# Shaping a minibinder around a loop leucine

A leucine on a surface loop was the landmark of this site, lying against the first helix of a 71-residue minibinder. It belonged to the target, a methylated-DNA--[protein]-cysteine S-methyltransferase from a marine metagenome.

Target sequence: MIEYTTLNSPIGEIYIVAVKEGVVKISFSTESPQELEKYCQKHLGAGVREGSEYTRDAKQQILKYLEGKSQSLDFPVIHLNSPFRKKVLEAERNIPYGETRSYGEVAKMVNNPRASRAVGSANAENPLPLYFPCHRIISSNGSLGGYGGGLGVKKYLLDLEAKSL

Starting binder: SPFDNPGDNPPERAKIIINGLLLTEELKDKEDAKRIRELVRKYQLSDDLDDFKELLSFLQKAYPKYEKEKQ

The two are predicted to dock like this:
Amino acid sequence: MIEYTTLNSPIGEIYIVAVKEGVVKISFSTESPQELEKYCQKHLGAGVREGSEYTRDAKQQILKYLEGKSQSLDFPVIHLNSPFRKKVLEAERNIPYGETRSYGEVAKMVNNPRASRAVGSANAENPLPLYFPCHRIISSNGSLGGYGGGLGVKKYLLDLEAKSL
Amino acid sequence: SPFDNPGDNPPERAKIIINGLLLTEELKDKEDAKRIRELVRKYQLSDDLDDFKELLSFLQKAYPKYEKEKQ
Repeated sequence: MIEYTTLNSPIGEIYIVAVKEGVVKISFSTESPQELEKYCQKHLGAGVREGSEYTRDAKQQILKYLEGKSQSLDFPVIHLNSPFRKKVLEAERNIPYGETRSYGEVAKMVNNPRASRAVGSANAENPLPLYFPCHRIISSNGSLGGYGGGLGVKKYLLDLEAKSL
Repeated sequence: SPFDNPGDNPPERAKIIINGLLLTEELKDKEDAKRIRELVRKYQLSDDLDDFKELLSFLQKAYPKYEKEKQ
């Protein structure tokens, strides 16, 4: 059975979805348990229940990170994206805490320097935000660009990381 | 069988991975469970479709054993 849990945080309610082997989804948008059930059936082919066994470590790490008490997330994950999107998100995980990169810089990091829009698409479809820190990717002119949790959350995360260096 | 005739695309492969991992929680055969976890990890690291095909083939052989165990 897939487990989910919720946590209340400075950026609102967060859903964590995991199997025994690792976390498969993190969501900032508050969705009902019914919407989460539909997601798991559609995308994972299985049902979900509330539980803490598979989610406890990730929940604890995420909470400490959002409080500025930790700079890293290292819980196990199951990354279910396409190969290109996995490559982008893995490269972004190497961007140090408190730093940012442009979409074009990430495109260069994955040896596809013309793929800035595809980097943005990979970030929009990031199933594991925070663990894959797509909030650290901004436009080359310094503007925030987009973020799945909304620009208020993105700014909060960037300010948190800058303050906690 | 959740492993029969999957579509050949990333969303369908994700379902195979998740259902394979869920199967390991119910299998009595600990060596099959260990092998499934190994094959999932291998594909996750490589993104090589030959590794995915190896995982799928093993799951198709292991699943009938699981159904028999439920009897």

That leucine, target Leu80, was covered by binder Ala14, Ile17 and Ile18. Nearby, binder Lys15 and Asn19 hydrogen-bonded to the target backbone, while the binder's second helix and following loop reached target Pro83 and Lys86.

All structures and binding effects here were computed, and none is an experimental finding. Each round mutated the parent, the best binder so far, and mutations were carried forward only when the variant outranked it.

## Round 1: P11K and E25L

In the first helix, binder Pro11 grazed target His43, and binder Glu25 lay near the similarly charged target Glu21. The P11K/E25L variant showed far poorer predicted binding. It could not be placed reliably, so no contacts explained why removing an apparent repulsion, alongside the proline change, went badly.

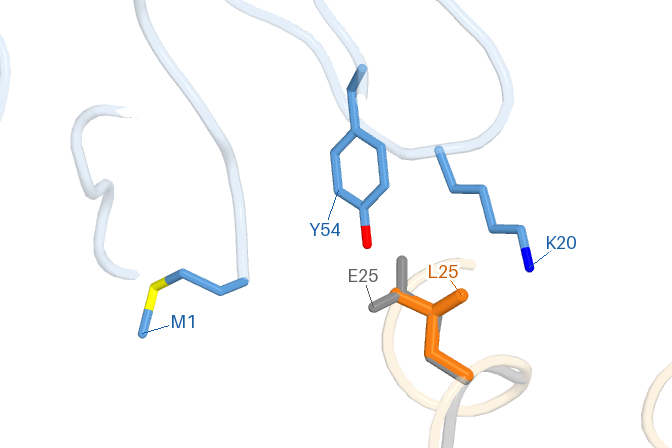
E25L overlaid on the parent's pose, with the old side chain gray, the new one orange, and target Met1, Lys20 and Tyr54 blue. In every panel, a dashed line is a polar contact in that particular model; the discussion ignores those that don't recur across predictions.

## Round 2: N19Q and D47M

Binder Asn19 hydrogen-bonded to the backbone of target Leu44 and Gly45; binder Asp47 lay against target Pro83 and formed a salt bridge with Lys86. The binder with N19Q and D47M was a stronger predicted hit and became the parent. Gln19 kept the bonds and added packing on target Gly45, while Met47 retained both neighbours without the bridge. Better packing may have outweighed the charge pair, though neither mutation was tested alone.

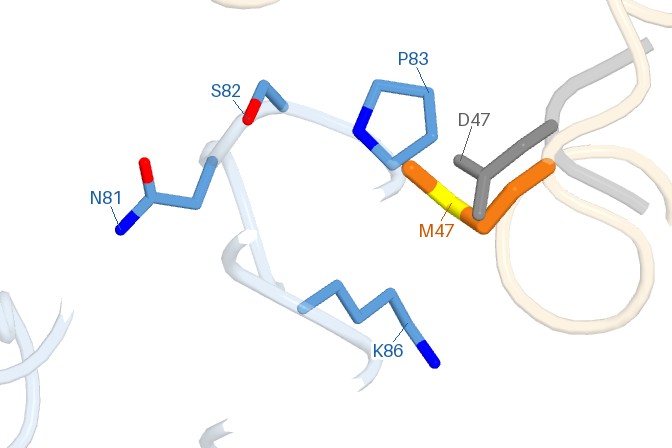
D47M beside target Pro83 and Lys86.

## Round 3: L21Y and Q44K

Binder Leu21 rested on target Glu21 and Ile78, and the backbone of binder Gln44 bonded to target Lys86. With L21Y and Q44K, predicted binding went down sharply. Those contacts survived, but Lys44 reached target Leu80, and binder Ile18 traded that leucine for target Ile78. A bulky ring or an added charge may have disturbed this nonpolar patch.

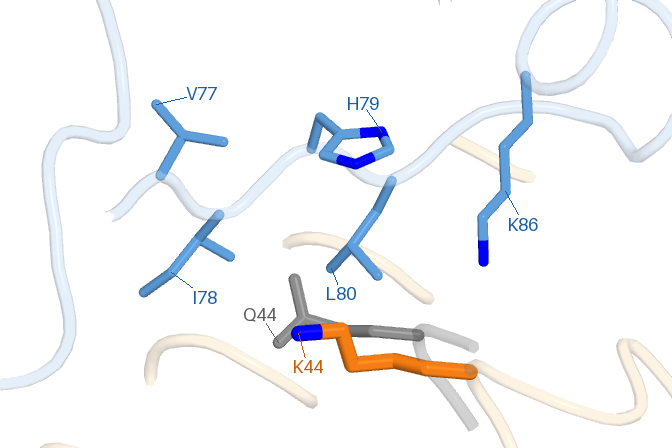
Q44K near target Ile78, Leu80 and Lys86.

## Round 4: I17V

Binder Ile17, in the first helix, leaned on target Leu80. The I17V variant showed better modelled binding and was carried forward. Valine touched the same leucine, so the contacts did not explain the gain; perhaps the shorter side chain fitted more easily.

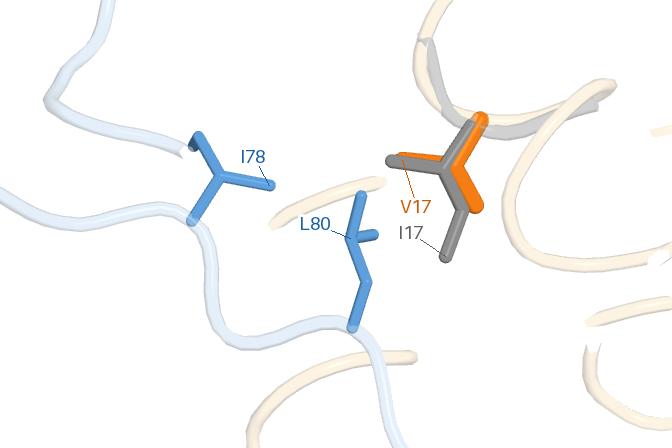
I17V beside target Ile78 and Leu80.

## Round 5: R37H

Binder Arg37, in the second helix, lay against target Glu21. The binder with R37H was predicted to be comparable to the parent and was not kept. Histidine preserved the packing and added a hydrogen bond to the glutamate, possibly just offsetting the lost positive charge.

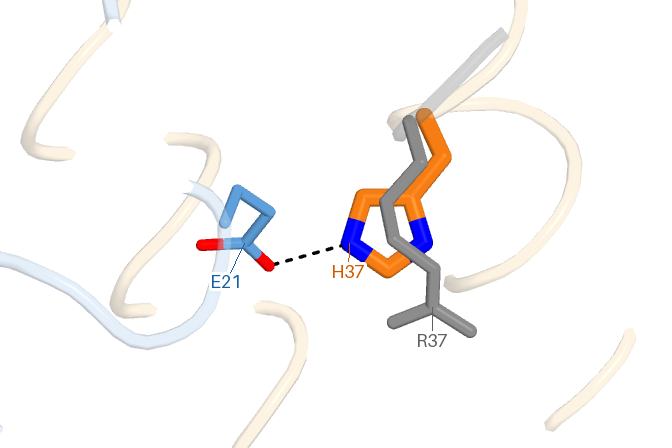
R37H beside target Glu21.

## Round 6: K15R, L21M and R37Q

Binder Lys15 bonded to the backbone of target Lys42 and lay along His43, Leu44 and Gly45; binder Leu21 and Arg37 both met target Glu21. With K15R, L21M and R37Q, computed binding fell steeply. Met21 kept its contacts, but Arg15 retained only target Leu44, and Gln37 scarcely reached the glutamate. Losing the lysine's backbone bond plausibly contributed.

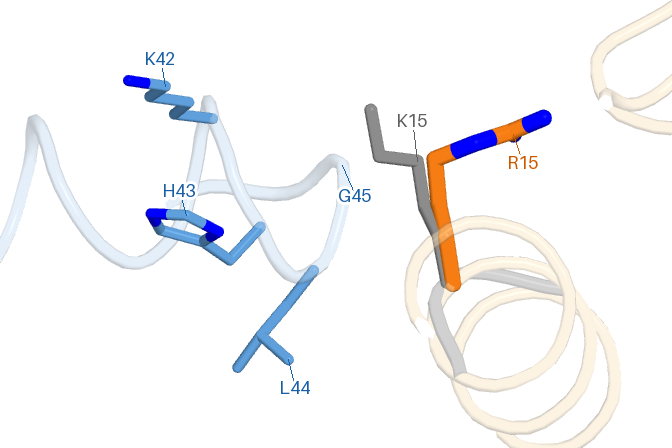
K15R with target Lys42 through Gly45.

## Round 7: Q19N and M47D

Binder Gln19 bonded to target Leu44 and Gly45, and binder Met47 covered target Pro83 and Lys86. The Q19N/M47D variant, restoring both starting residues, showed much poorer predicted binding. The salt bridge returned, but Asn19 bonded only to target Gly45. As in round 2, the longer amide and nonpolar methionine seemed the better-fitting pair.

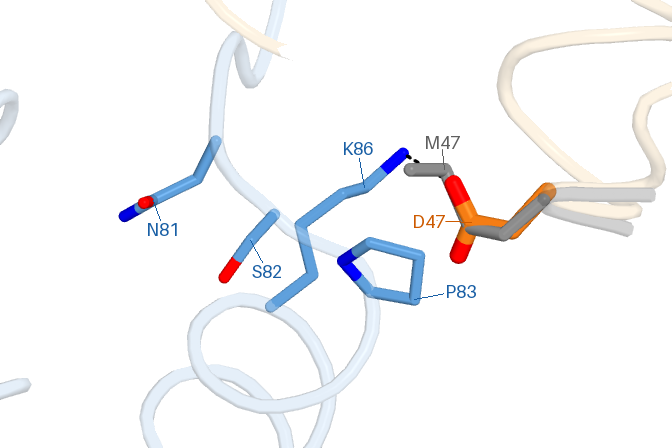
M47D beside target Pro83 and Lys86.

## Round 8: K15P

Binder Lys15 spanned target Lys42 through Gly45. The binder with K15P was a weaker predicted hit than the parent. Proline kept the local packing but lost the bond to target Lys42. Binder Ala14 and Ile18 also left target Leu80, and binder Gln19 lost its bond to target Leu44, suggesting that proline distorted the helix.

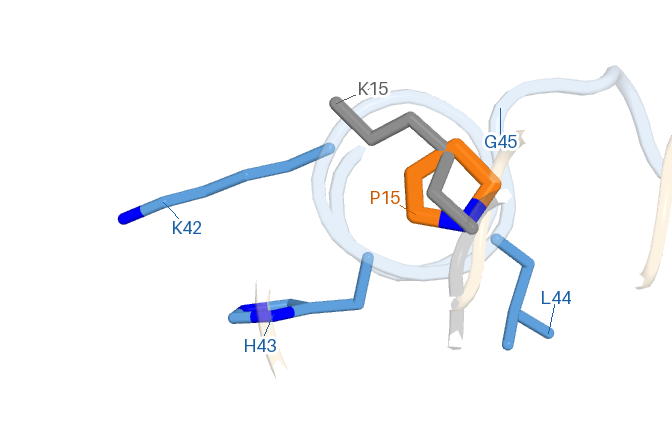
K15P with target Lys42 through Gly45.

## Round 9: P11Q, Q44L and L45I

Binder Pro11 and Leu45 had no lasting target contacts, while binder Gln44 touched target Ile78 and bonded to Lys86. With P11Q, Q44L and L45I, modelled binding stayed about level, and the parent remained. The new Leu44 lost the packing but kept the hydrogen bond, presumably because that bond used the binder's backbone.

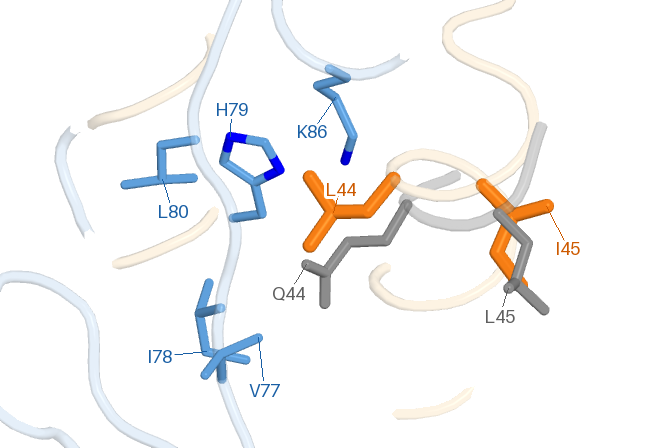
Q44L and L45I near target Ile78 and Lys86.

## Round 10: A14V, K15D and M47I

Binder Ala14 touched target Leu80, binder Lys15 bonded to target Lys42, and binder Met47 covered target Pro83 and Lys86. The A14V/K15D/M47I variant showed far poorer computed binding. The binder shifted: Val14 kept its contact, but Asp15 retained only target Leu44 and Ile47 only target Pro83. Aspartate cannot donate a side-chain hydrogen bond to a backbone carbonyl, which may have been part of the cost.

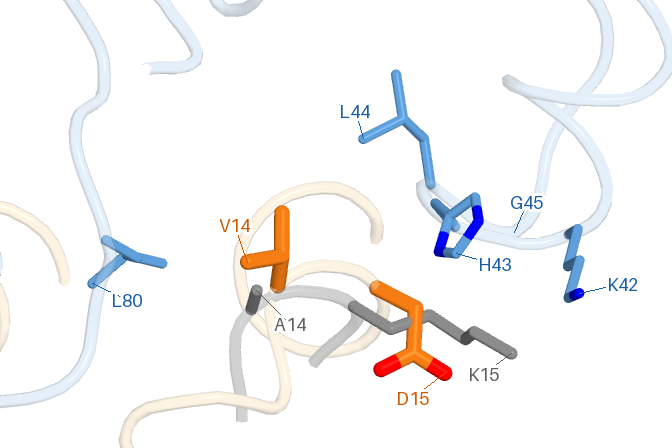
K15D and A14V near target Lys42, Leu44 and Leu80.

## Round 11: Q19E and L22M

Binder Gln19 bonded to the target backbone, and binder Leu22 sat against target Met1 and Ile2. The binder with Q19E and L22M was predicted to be a far weaker hit. No dependable pose emerged. Glutamate lacks glutamine's hydrogen-bond donor, a possible cause, although the methionine could also have mattered.

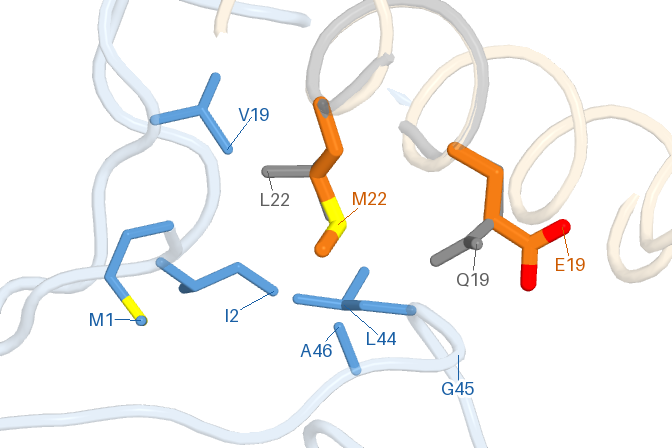
L22M and Q19E overlaid on the parent's pose, near target Met1, Ile2, Leu44 and Gly45.

## Round 12: P10Y, Q44L and L49D

Binder Pro10 touched target Ser82, binder Gln44 met target Ile78 and Lys86, and Leu49, in the binder's third helix, had no regular target partner. With P10Y, Q44L and L49D, predicted binding went up, giving a new parent. Tyr10 covered target Ser82 and Pro83, binder Leu44 kept only the backbone bond, and Asp49 stayed clear. The ring's broader packing was a plausible reason, but it was not isolated.

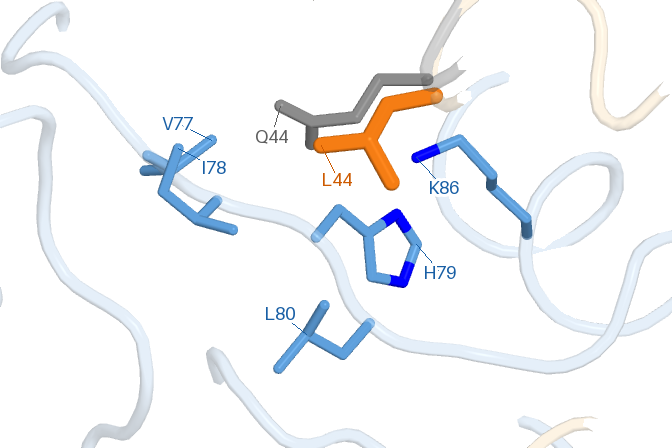
Q44L near target Ile78, His79 and Lys86.

## Round 13: K15W

Binder Lys15 still bonded to target Lys42 and touched His43 and Leu44. The K15W variant showed much poorer modelled binding. Tryptophan lay against target Lys42, Leu44 and Gly45 without the hydrogen bond, and the binder moved, probably to accommodate the ring. A new salt bridge from binder Arg37 to target Glu21 did not compensate.

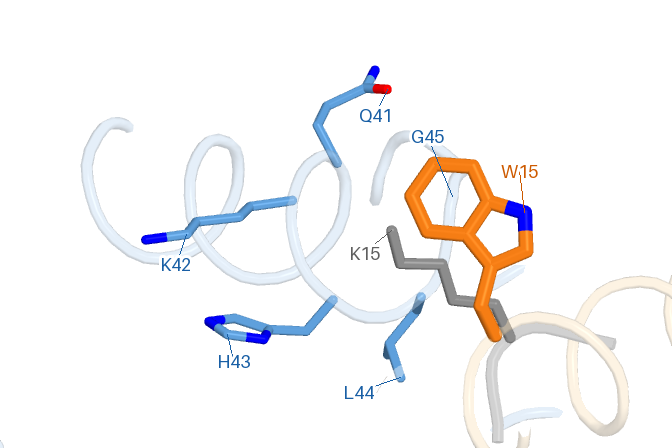
K15W with target Gln41 through Gly45.

## Round 14: R41K, L44P and M47G

Binder Arg41 had no consistent target contact, binder Leu44 bonded to target Lys86, and binder Met47 covered that lysine and target Pro83. The binder with R41K, L44P and M47G was a far weaker predicted hit. In the altered pose, Pro44 touched target Pro83 but lost the bond, and neither Lys41 nor Gly47 engaged the target. Helix distortion and lost methionine packing were both likely costs.

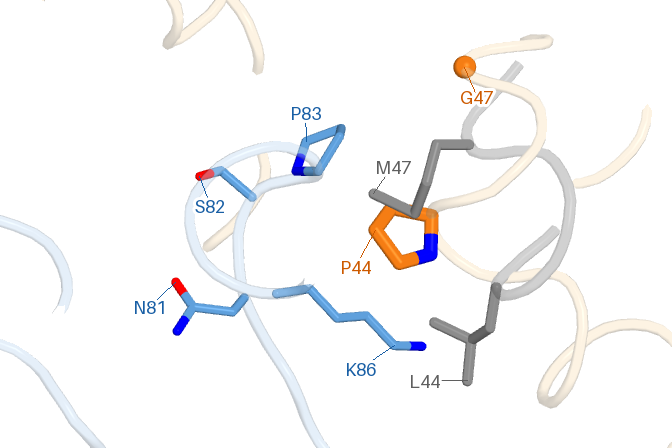
L44P and M47G near target Pro83 and Lys86, with the parent overlaid on the new pose.

## Round 15: Y10F, A14E and L22R

Binder Tyr10 covered target Ser82 and Pro83, binder Ala14 met target Leu80, and binder Leu22 met target Met1 and Ile2. With Y10F, A14E and L22R, expected binding dropped sharply. The pose was uncertain, but placing charges against nonpolar patches seemed a likelier cause than removing a hydroxyl.

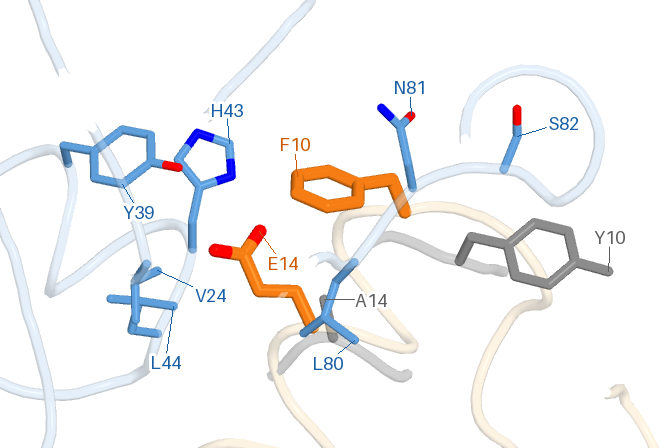
Y10F and A14E near target Leu80 and Ser82.

## Round 16: K15L, T24H and E25L

Binder Lys15 and Glu25 bonded to the backbone of target Lys42 and Met1, respectively, while binder Thr24 brushed target Glu21. The K15L/T24H/E25L variant showed far poorer predicted binding. It had no convincing placement, perhaps because leucine side chains could supply neither hydrogen bond.

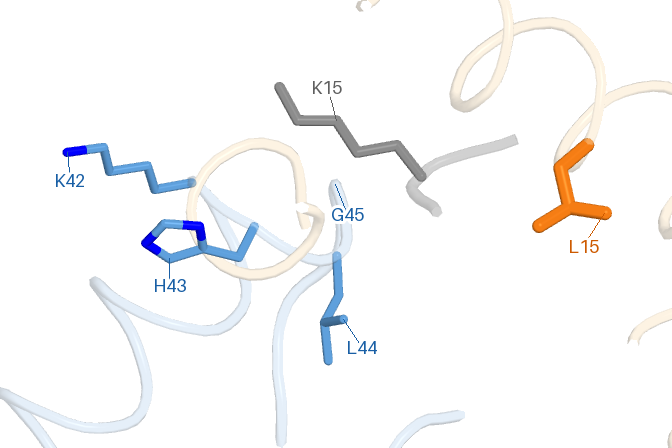
K15L overlaid on the parent's pose, with target Lys42 through Gly45.

## Round 17: Q19F, L21H and E25I

Binder Gln19 and Glu25 bonded to the target backbone, and binder Leu21 rested on target Glu21 and Ile78. The binder with Q19F, L21H and E25I was modelled as a much weaker hit. Its position was unresolved. Replacing hydrogen-bonding groups with hydrocarbons, and a leucine with a polar ring, probably mismatched the surface.

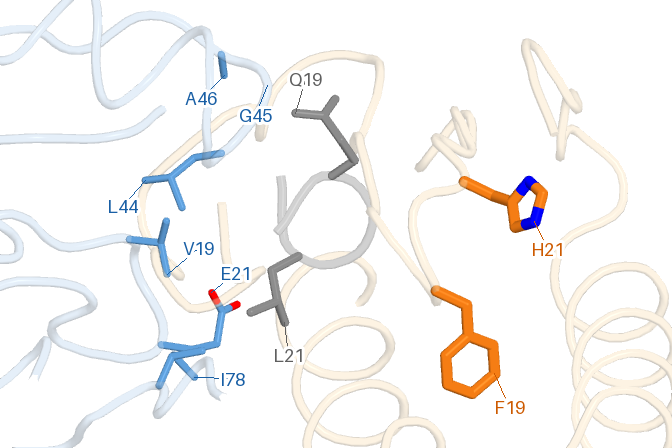
L21H and Q19F overlaid on the parent's pose, near target Glu21, Leu44, Gly45 and Ile78.

## Round 18: L21I and E25K

Binder Leu21 touched target Glu21 and Ile78; binder Glu25 sat near that glutamate while bonding to target Met1. With L21I and E25K, predicted binding went down. Lys25 gained a salt bridge to target Glu21 but lost the backbone bond, and Ile21 only skimmed the surface. Pairing the charges apparently did not repay those losses.

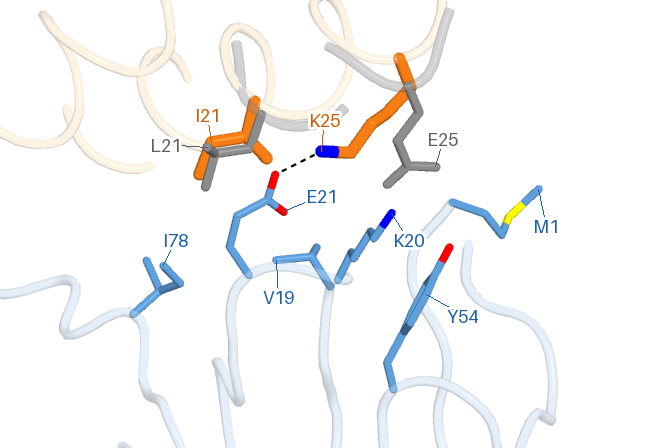
E25K and L21I near target Met1, Glu21 and Ile78.

## Round 19: I18V

Binder Ile18 bridged target Leu44 and Leu80. The I18V variant showed essentially unchanged computed binding and was not adopted. Valine touched only target Leu44, suggesting that this position's contact with target Leu80 was dispensable.

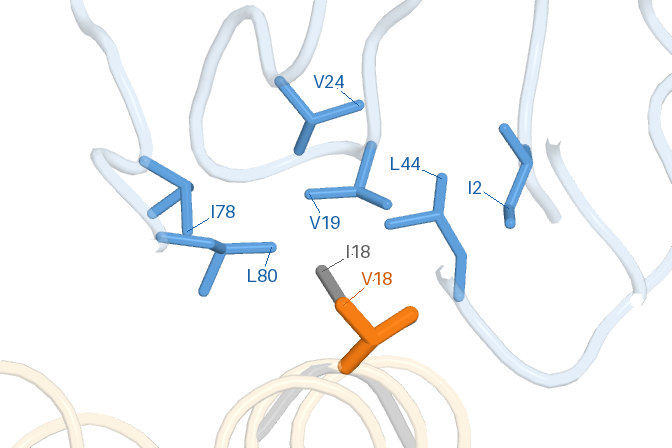
I18V near target Leu44, Ile78 and Leu80.

## What the target asked of a binder

The best design came from round 12 and carried P10Y, I17V, N19Q, Q44L, D47M and L49D. It was predicted to bind far better than the start, with a confidently modelled interface.

Final binder: SPFDNPGDNYPERAKIVIQGLLLTEELKDKEDAKRIRELVRKYLLSMDDDDFKELLSFLQKAYPKYEKEKQ

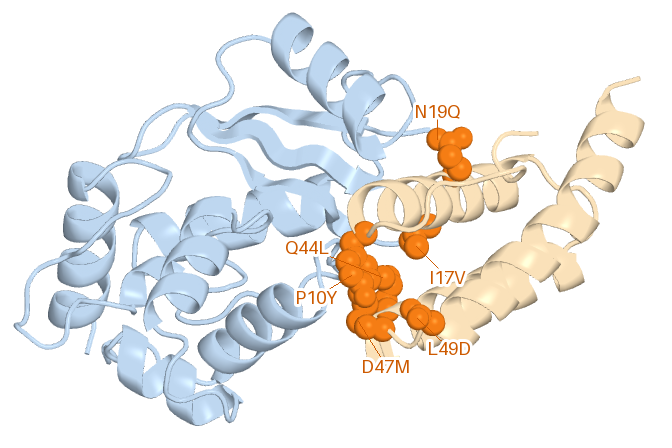
The final complex, with the target pale blue, the binder pale orange, and side chains differing from the start as orange spheres.

The predictions favored compact nonpolar side chains around target Leu80: binder Ala14, Val17, and isoleucine or valine at 18. They also favored retaining binder Leu21 against target Ile78, and binder Leu22 against target Met1 and Ile2. Around target Pro83, they preferred the broad packing of binder Tyr10 and Met47, although each arrived with other mutations.

The favored polar residues, binder Lys15, Gln19 and Glu25, all hydrogen-bonded to the target backbone. Evidence was firmest for Lys15, where even single replacements lowered predicted binding. Binder position 44 accepted glutamine or leucine, bonding through its backbone, and position 37 accepted arginine or histidine.

The predictions argued against new charges on the nonpolar patches, prolines at binder positions 15 and 44, and giving up packing or backbone hydrogen bonds to gain a salt bridge.